Q: How does a small protein hold on to a surface that is greasy in one spot and charged or hydrogen-bonding in the next? That is the problem posed by this site on an acyl-CoA thioesterase from Actinomycetes, where exposed strand edges lie beside valines, a tyrosine, a histidine and acidic residues. The binder is a nanobody, and both chains are numbered sequentially from their first residue.

The target sequence: MTTPVYHYRHLVTFDETNLVGNVYFAHYLHWQGHCRERFLLDHAPGVLKAVQSGELALVTVSCAMDYYAESFGLDVIDVGMTLRGKGANRVEMDFQFCRDDVTVAIGRQTVACMRRDGDRTVPVSVPEELARAVEMFAP

The starting nanobody: QVQLQESGGGLVQAGGSLRLSCKASGILFSSAEMTWYRQAPGKERELVALINRNGSTHTVDSVKGRFTISRDNVQNTVYLEMNNLKPEDTAVYYCNALSWSRSLMYWGQGTQVTVSS

Modelled complex:
Amino acid sequence: MTTPVYHYRHLVTFDETNLVGNVYFAHYLHWQGHCRERFLLDHAPGVLKAVQSGELALVTVSCAMDYYAESFGLDVIDVGMTLRGKGANRVEMDFQFCRDDVTVAIGRQTVACMRRDGDRTVPVSVPEELARAVEMFAP
Amino acid sequence: QVQLQESGGGLVQAGGSLRLSCKASGILFSSAEMTWYRQAPGKERELVALINRNGSTHTVDSVKGRFTISRDNVQNTVYLEMNNLKPEDTAVYYCNALSWSRSLMYWGQGTQVTVSS
């Protein structure tokens, strides 16, 4: 069984590092977000447009990281993402972070698809464009 | 065509040992990152251990000291040595290969490990 991996490369800048030179842990969550946004631009631009207009909300329900090794300024981090549907209104993303042929961290994020209905938000099914894109990169 | 074939699963009593194997074909094995995942009934698939191209490894805390991943680049095989097995280790174990250059993952069919109390 073969699954495409959505691949994003990130150059670590010095402003992402601690005093001792390693990456401050929270930046991995930013890289999850960067990868997600690039994916939407590439594979679900209609969904991205709906989010920008306020028609749709992609609400982050949870995120997690497990750290195996340090990264440093000027490292190039390969971020790999696969996706799956989780129920009718959620998408789960799995992340792997690799430097110099070594996986340094893994992560996970879950988003829920929501729509505004007056002064509240209500769940909606994953839009068809996004569901198709998710299936393309589903393990 | 890429194929990953797991073997070595079975039924074992708590405290026992098993050795899982995953033979790969159709990929440049020495350039692939190899990972064992497991999935227990009603639970999400989880990473157990990985071995990088350079031979360095990572094993999750719940199995650290009990499980050892290794690879044989001549036989195109990755192994998982599982010692001091516990009922909570019961799962289907999956072999995974990741190619960063191809941006592809490959999955085996899985092998069942059942640990009786």

A: One caution first: every structure and every verdict on binding here is computed, and nothing has been measured. In the starting model, the binder's CDR3 does much of the work. Its W100 lies over the target's H7, D78, V79, G80, Q96 and C98, while S103 and M105 pair backbone to backbone with the target's V5 and T3. In CDR2, L50, N52, R53 and H58 cover the target's Y68, D101, V102 and T103. In CDR1, E33 hydrogen-bonds to the target's Q96 and T103. This is the first baseline.

Q: Suppose S56D were present. Would this candidate become a poorer binder of the target?

A: Yes, a much poorer one by prediction, so the baseline stays. S56 is a CDR2 residue that only just reaches the target's V102. With D56, the model no longer settles on a reliable complex. A likely reason is charge: an acid gains nothing from a valine, and the target's own D101 is next door.

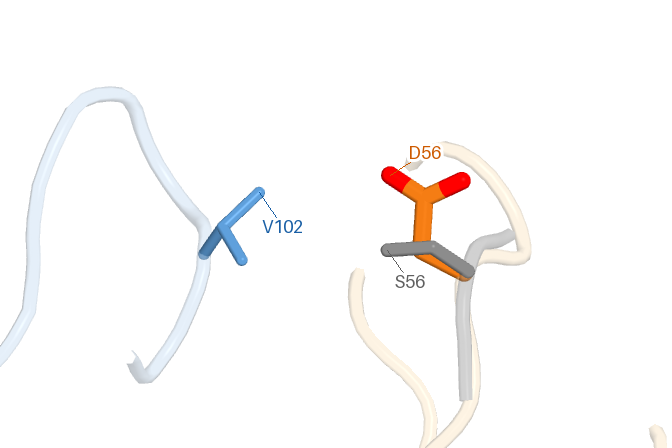
S56D, laid onto the earlier design's pose, with the target's V102. Only one of the repeated predictions is pictured each time, with dashes for its possible hydrogen bonds; some don't hold up in repeat predictions, and the text doesn't count them.

Q: Does the double mutation N52K, R53K render the binder less effective at binding the target?

A: Yes, far less effective, according to the prediction, and the baseline is kept. In CDR2, N52 touches the target's V102 and hydrogen-bonds to the backbone of T103, while R53 forms a salt bridge with D101. No dependable complex is predicted for the pair of lysines. K53 keeps the positive charge, so K52, which puts a charge beside V102, may be the greater problem, but the two were not separated.

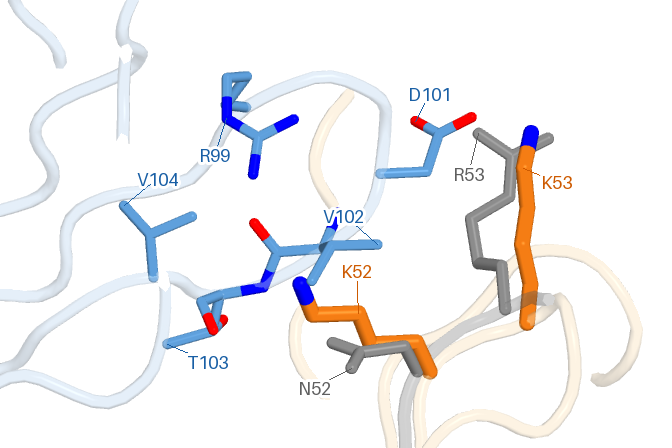
N52K and R53K, laid onto the earlier design's pose, with the target's R99, D101, V102, T103 and V104.

Q: Does the M105I, Y106L variant represent an improvement in binding to the target?

A: No, a large predicted regression, and the baseline is unchanged. Both residues are in CDR3. M105 pairs through its backbone with the target's T3 and rests against V5 and T82; Y106 covers T2. The variant gives no trustworthy complex. Both replacements are still hydrophobic, so lost greasiness is not an obvious cause. Side-chain shape may matter, but the contacts don't settle it, or say which mutation is to blame.

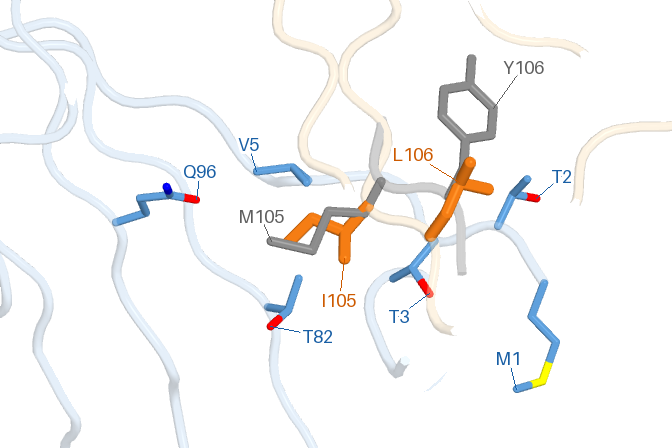
M105I and Y106L, with the target's M1, T2, T3, V5, T82 and Q96.

Q: Is it true that H58L would leave binding to the target unaffected?

A: Yes, essentially unaffected in the prediction, and the baseline stays as it is. H58, in CDR2, lies against the target's Y68, and L58 does the same. Elsewhere, the binder's W107 gains a hydrogen bond to T3. Leucine probably works because an apolar side chain can also cover an aromatic ring.

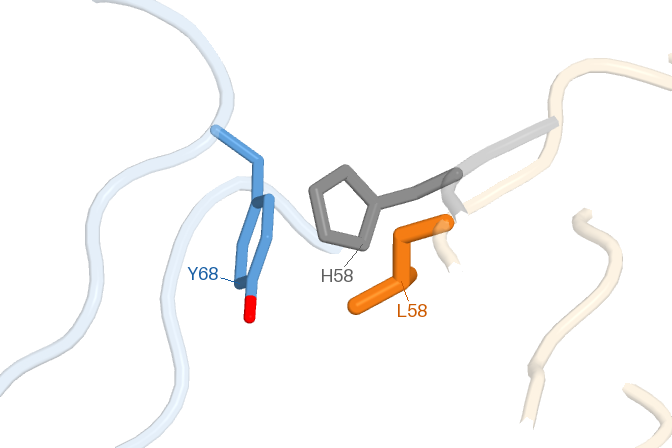
H58L, with the target's Y68.

Q: Suppose L28A and E33T were present together. Would this candidate become a poorer binder?

A: No, a better one, by prediction, and it becomes the new baseline. Both positions are in CDR1. Residue 28 has no steady target contact before or after. E33 gives up its hydrogen bonds to the target's Q96 and T103, and T33 only grazes D101 and T103. Removing a negative charge near D101 may outweigh those lost bonds, though L28A could also contribute. Around them, the binder's N52 now touches T103 and L98 reaches V5, while L104 lets go of T2.

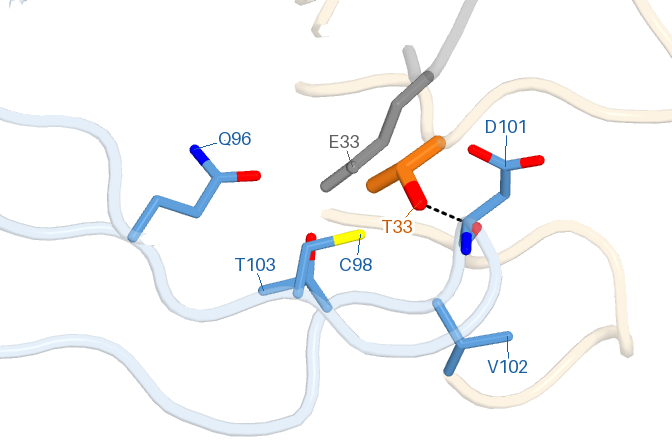
E33T, with the target's Q96, C98, D101, V102 and T103.

Q: Does L50A with L98V render the binder less effective?

A: Yes, much less effective in the prediction, so the baseline with A28 and T33 remains. L50, in CDR2, sits against the target's T103, and L98, in CDR3, against V5. The variant yields no reliable complex. Both mutations trim a hydrophobic side chain, which probably leaves the surface less well covered, but their effects can't be told apart.

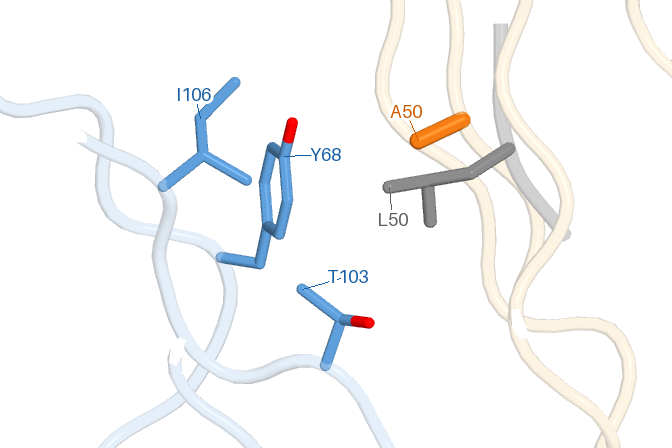
L50A, with the target's Y68, T103 and I106.

Q: Does the N52Q variant represent an improvement in binding?

A: No, a plain regression by prediction, and the baseline holds. Q52 keeps the hydrogen bond to the backbone of the target's T103 and still touches that residue, but it loses V102. The binder's E44 also loses its salt bridge with the target's R84. Glutamine is longer and still polar, so it may simply suit the valine less well.

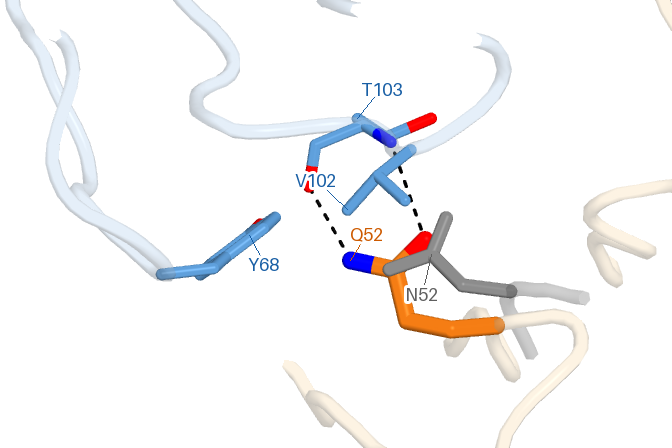
N52Q, with the target's Y68, V102 and T103.

Q: Is it true that N52I would leave binding unaffected?

A: No, binding is predicted to rise, and N52I joins the baseline. I52 gives up the hydrogen bond to T103's backbone and the contact with V102, but it lies against the target's Y68 and T103. T33 now hydrogen-bonds to T103, and the binder's Y37 and R45 reach P139. The E44 salt bridge with R84 disappears here too, so its loss alone can't explain the fall with Q52. The likely gain is an apolar side chain against Y68.

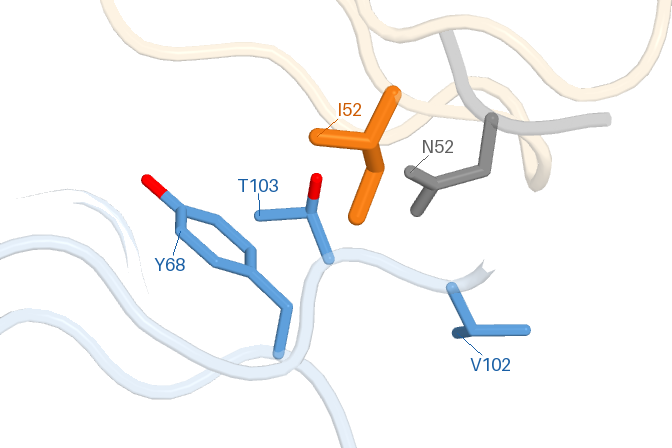
N52I, with the target's Y68, V102 and T103.

Q: Suppose L50Y were present. Would the candidate become a poorer binder?

A: Yes, a far poorer one by prediction, and the baseline stands. L50 now rests on the target's I106. Y50 keeps that contact and adds both packing and a hydrogen bond to Y68, yet the prediction collapses. The binder's H58 loses its own contact with I106, so the bulkier ring may be crowding its neighbor. New contacts don't guarantee a better binder.

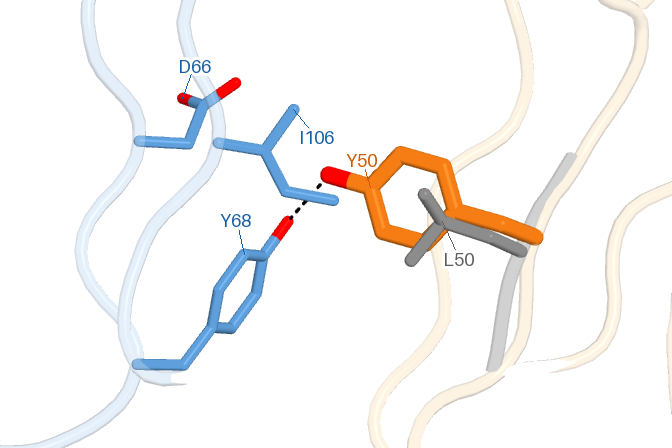
L50Y, with the target's D66, Y68 and I106.

Q: Does R53E with W100Q render the binder less effective?

A: Yes, plainly less effective in the prediction, so neither mutation is kept. R53 has only a marginal contact with V102 in this baseline, and E53 gains hydrogen bonds to T103. W100, however, covers H7, D78, V79, G80, Q96 and C98, and Q100 has no steady target contact at all. Losing that broad aromatic surface is the likelier cause, though the pair was tested together. The binder's R102 moves in on H7 and C98, without rescuing the prediction.

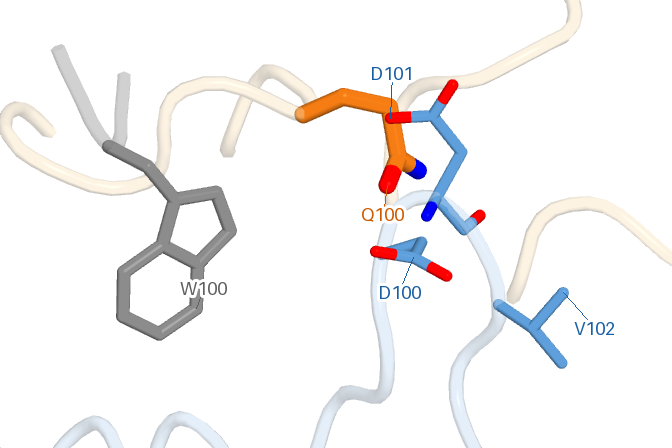
W100Q, with the old binder laid onto the new pose and the target's D100, D101 and V102.

Q: Does Y106F represent an improvement in binding?

A: No; predicted binding is neither better nor worse, and the baseline keeps Y106. Tyrosine and phenylalanine both lie against the target's T2. The ring is retained and only the hydroxyl goes, which suggests that this hydroxyl contributes little.

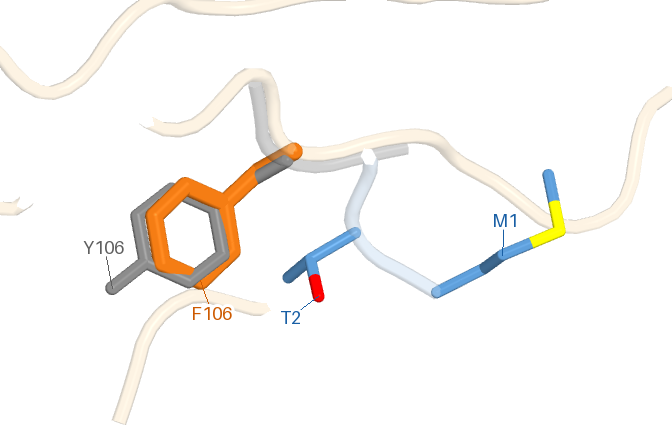
Y106F, with the target's M1 and T2.

Q: Is it true that S31A with L104I would leave binding unaffected?

A: Yes, about the same by prediction, and the baseline is not replaced. In CDR1, residue 31 merely skirts the target's D101 as serine or alanine. In CDR3, L104 covers T2 and P4, while I104 covers T2 and T3. Isoleucine is as greasy as leucine, which probably explains why the swap is tolerated.

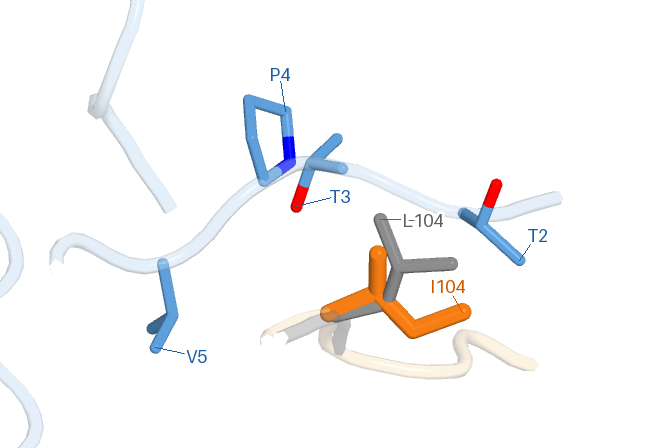
L104I, with the target's T2, T3, P4 and V5.

Q: Suppose F29V were present. Would the candidate become a poorer binder?

A: Yes, a much poorer one in the prediction, and F29 stays in the baseline. Neither F29 nor V29, in CDR1, has a steady contact with the target, so the interface doesn't explain the drop. Perhaps the larger phenylalanine helps to support the loop from within the nanobody, but that is only an inference.

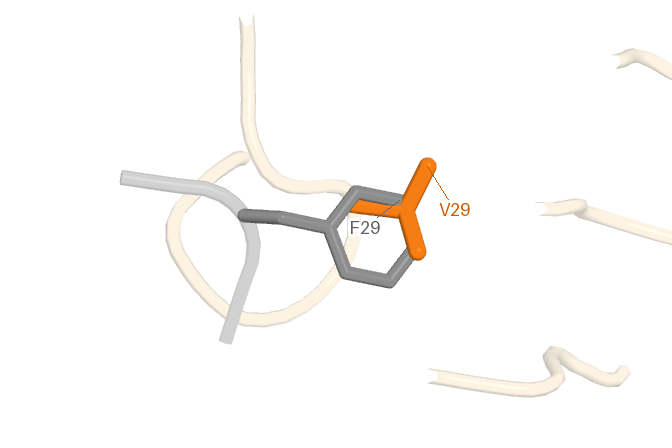
F29V, with no target residue close enough to be drawn.

Q: Does S103R with Y106M render the binder less effective?

A: No; it is predicted to be equally effective, and the baseline is unchanged. R103 keeps the backbone pairing with the target's V5 and swaps S103's hydrogen bond to H7 for packing against it. M106 makes only slight contact with M1 and T2, while the binder's M105 gains P139. The surviving backbone pairing may be what makes position 103 forgiving here.

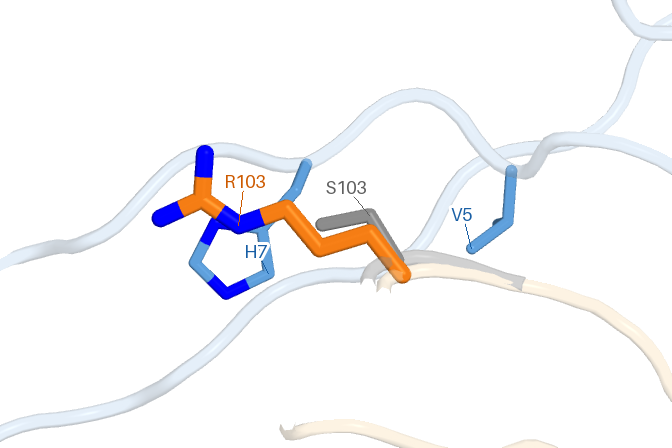
S103R, with the target's V5 and H7.

Q: Does W100Y with S103E represent an improvement?

A: No, a severe regression by prediction, and the baseline keeps W100 and S103. No convincing complex is predicted, so there are no new contacts to compare. Tyrosine is aromatic but smaller than tryptophan, and may cover less of the patch from H7 to C98. E103 also adds a negative charge, so the blame can't be assigned.

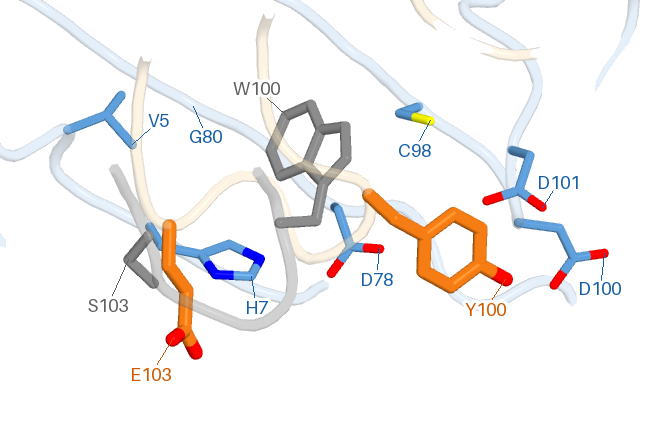
W100Y and S103E, laid onto the earlier design's pose, with the target's V5, H7, D78, G80, C98, D100 and D101.

Q: Is it true that L98Y would leave binding unaffected?

A: No, binding is predicted to drop plainly, and L98 remains in the baseline. Y98 still touches the target's V5 and adds contact with Q96 and a hydrogen bond to H7. The contacts therefore don't account for the loss; tyrosine's extra bulk may carry a cost they don't show.

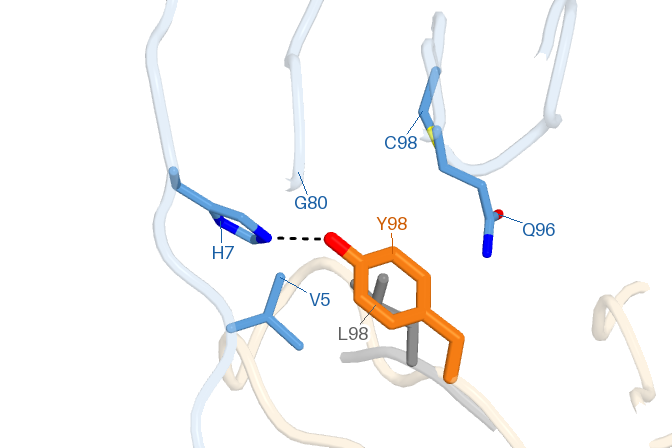
L98Y, with the target's V5, H7, G80, Q96 and C98.

Q: Suppose T33D and L50V were present. Would the candidate become a poorer binder?

A: Yes, a far poorer one by prediction, and the baseline stays. D33 keeps the hydrogen bond to the target's T103, and V50 keeps I106. The binder's R53 and H58 even gain hydrogen bonds, to D101's backbone and to D66. Returning a negative charge to position 33, near D101, may be the cost, but the smaller V50 could share the blame.

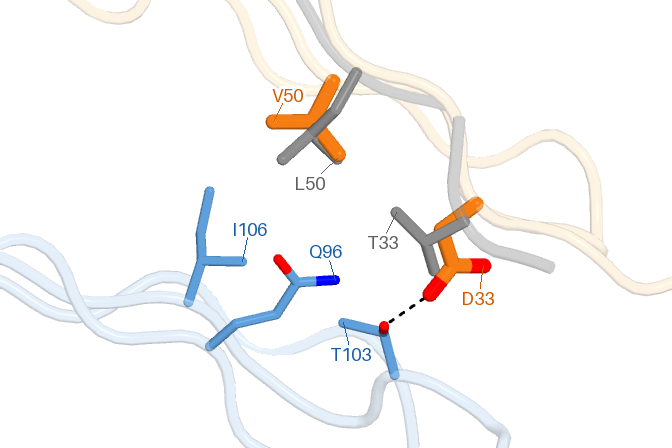
T33D and L50V, with the target's Q96, T103 and I106.

Q: Which design stands at the end?

A: The one carrying L28A, E33T and N52I, which is predicted to bind better than the starting nanobody.

The final design: QVQLQESGGGLVQAGGSLRLSCKASGIAFSSATMTWYRQAPGKERELVALIIRNGSTHTVDSVKGRFTISRDNVQNTVYLEMNNLKPEDTAVYYCNALSWSRSLMYWGQGTQVTVSS

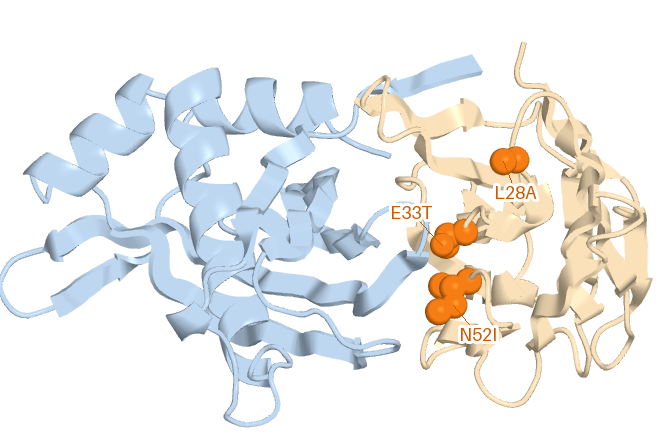
The whole final complex, with the target in pale blue, the binder in pale orange and the side chains that differ from the start as orange spheres.

Q: So what does this target want from a binder?

A: The predictions favor a CDR3 that pairs by backbone with the target's T3 and V5, through positions 105 and 103, and keeps W100 over the patch around H7, V79 and C98. Both variants that replaced W100 lost, though each carried a second mutation. Position 98 favors leucine: tyrosine is worse, and valine failed alongside L50A. Positions 104 and 106 accept some swaps against T2, but M105I with Y106L failed.

In CDR2, position 52 favors an apolar side chain: isoleucine beats asparagine, and glutamine is worse. Leucine looks best at position 50, since tyrosine fails alone and alanine and valine fail in pairs. Position 58 accepts histidine or leucine. Position 33 seems to suit a small, uncharged polar residue such as threonine. Avoid an acid at position 56, be wary of one at 33, and keep F29, even though it doesn't touch the target.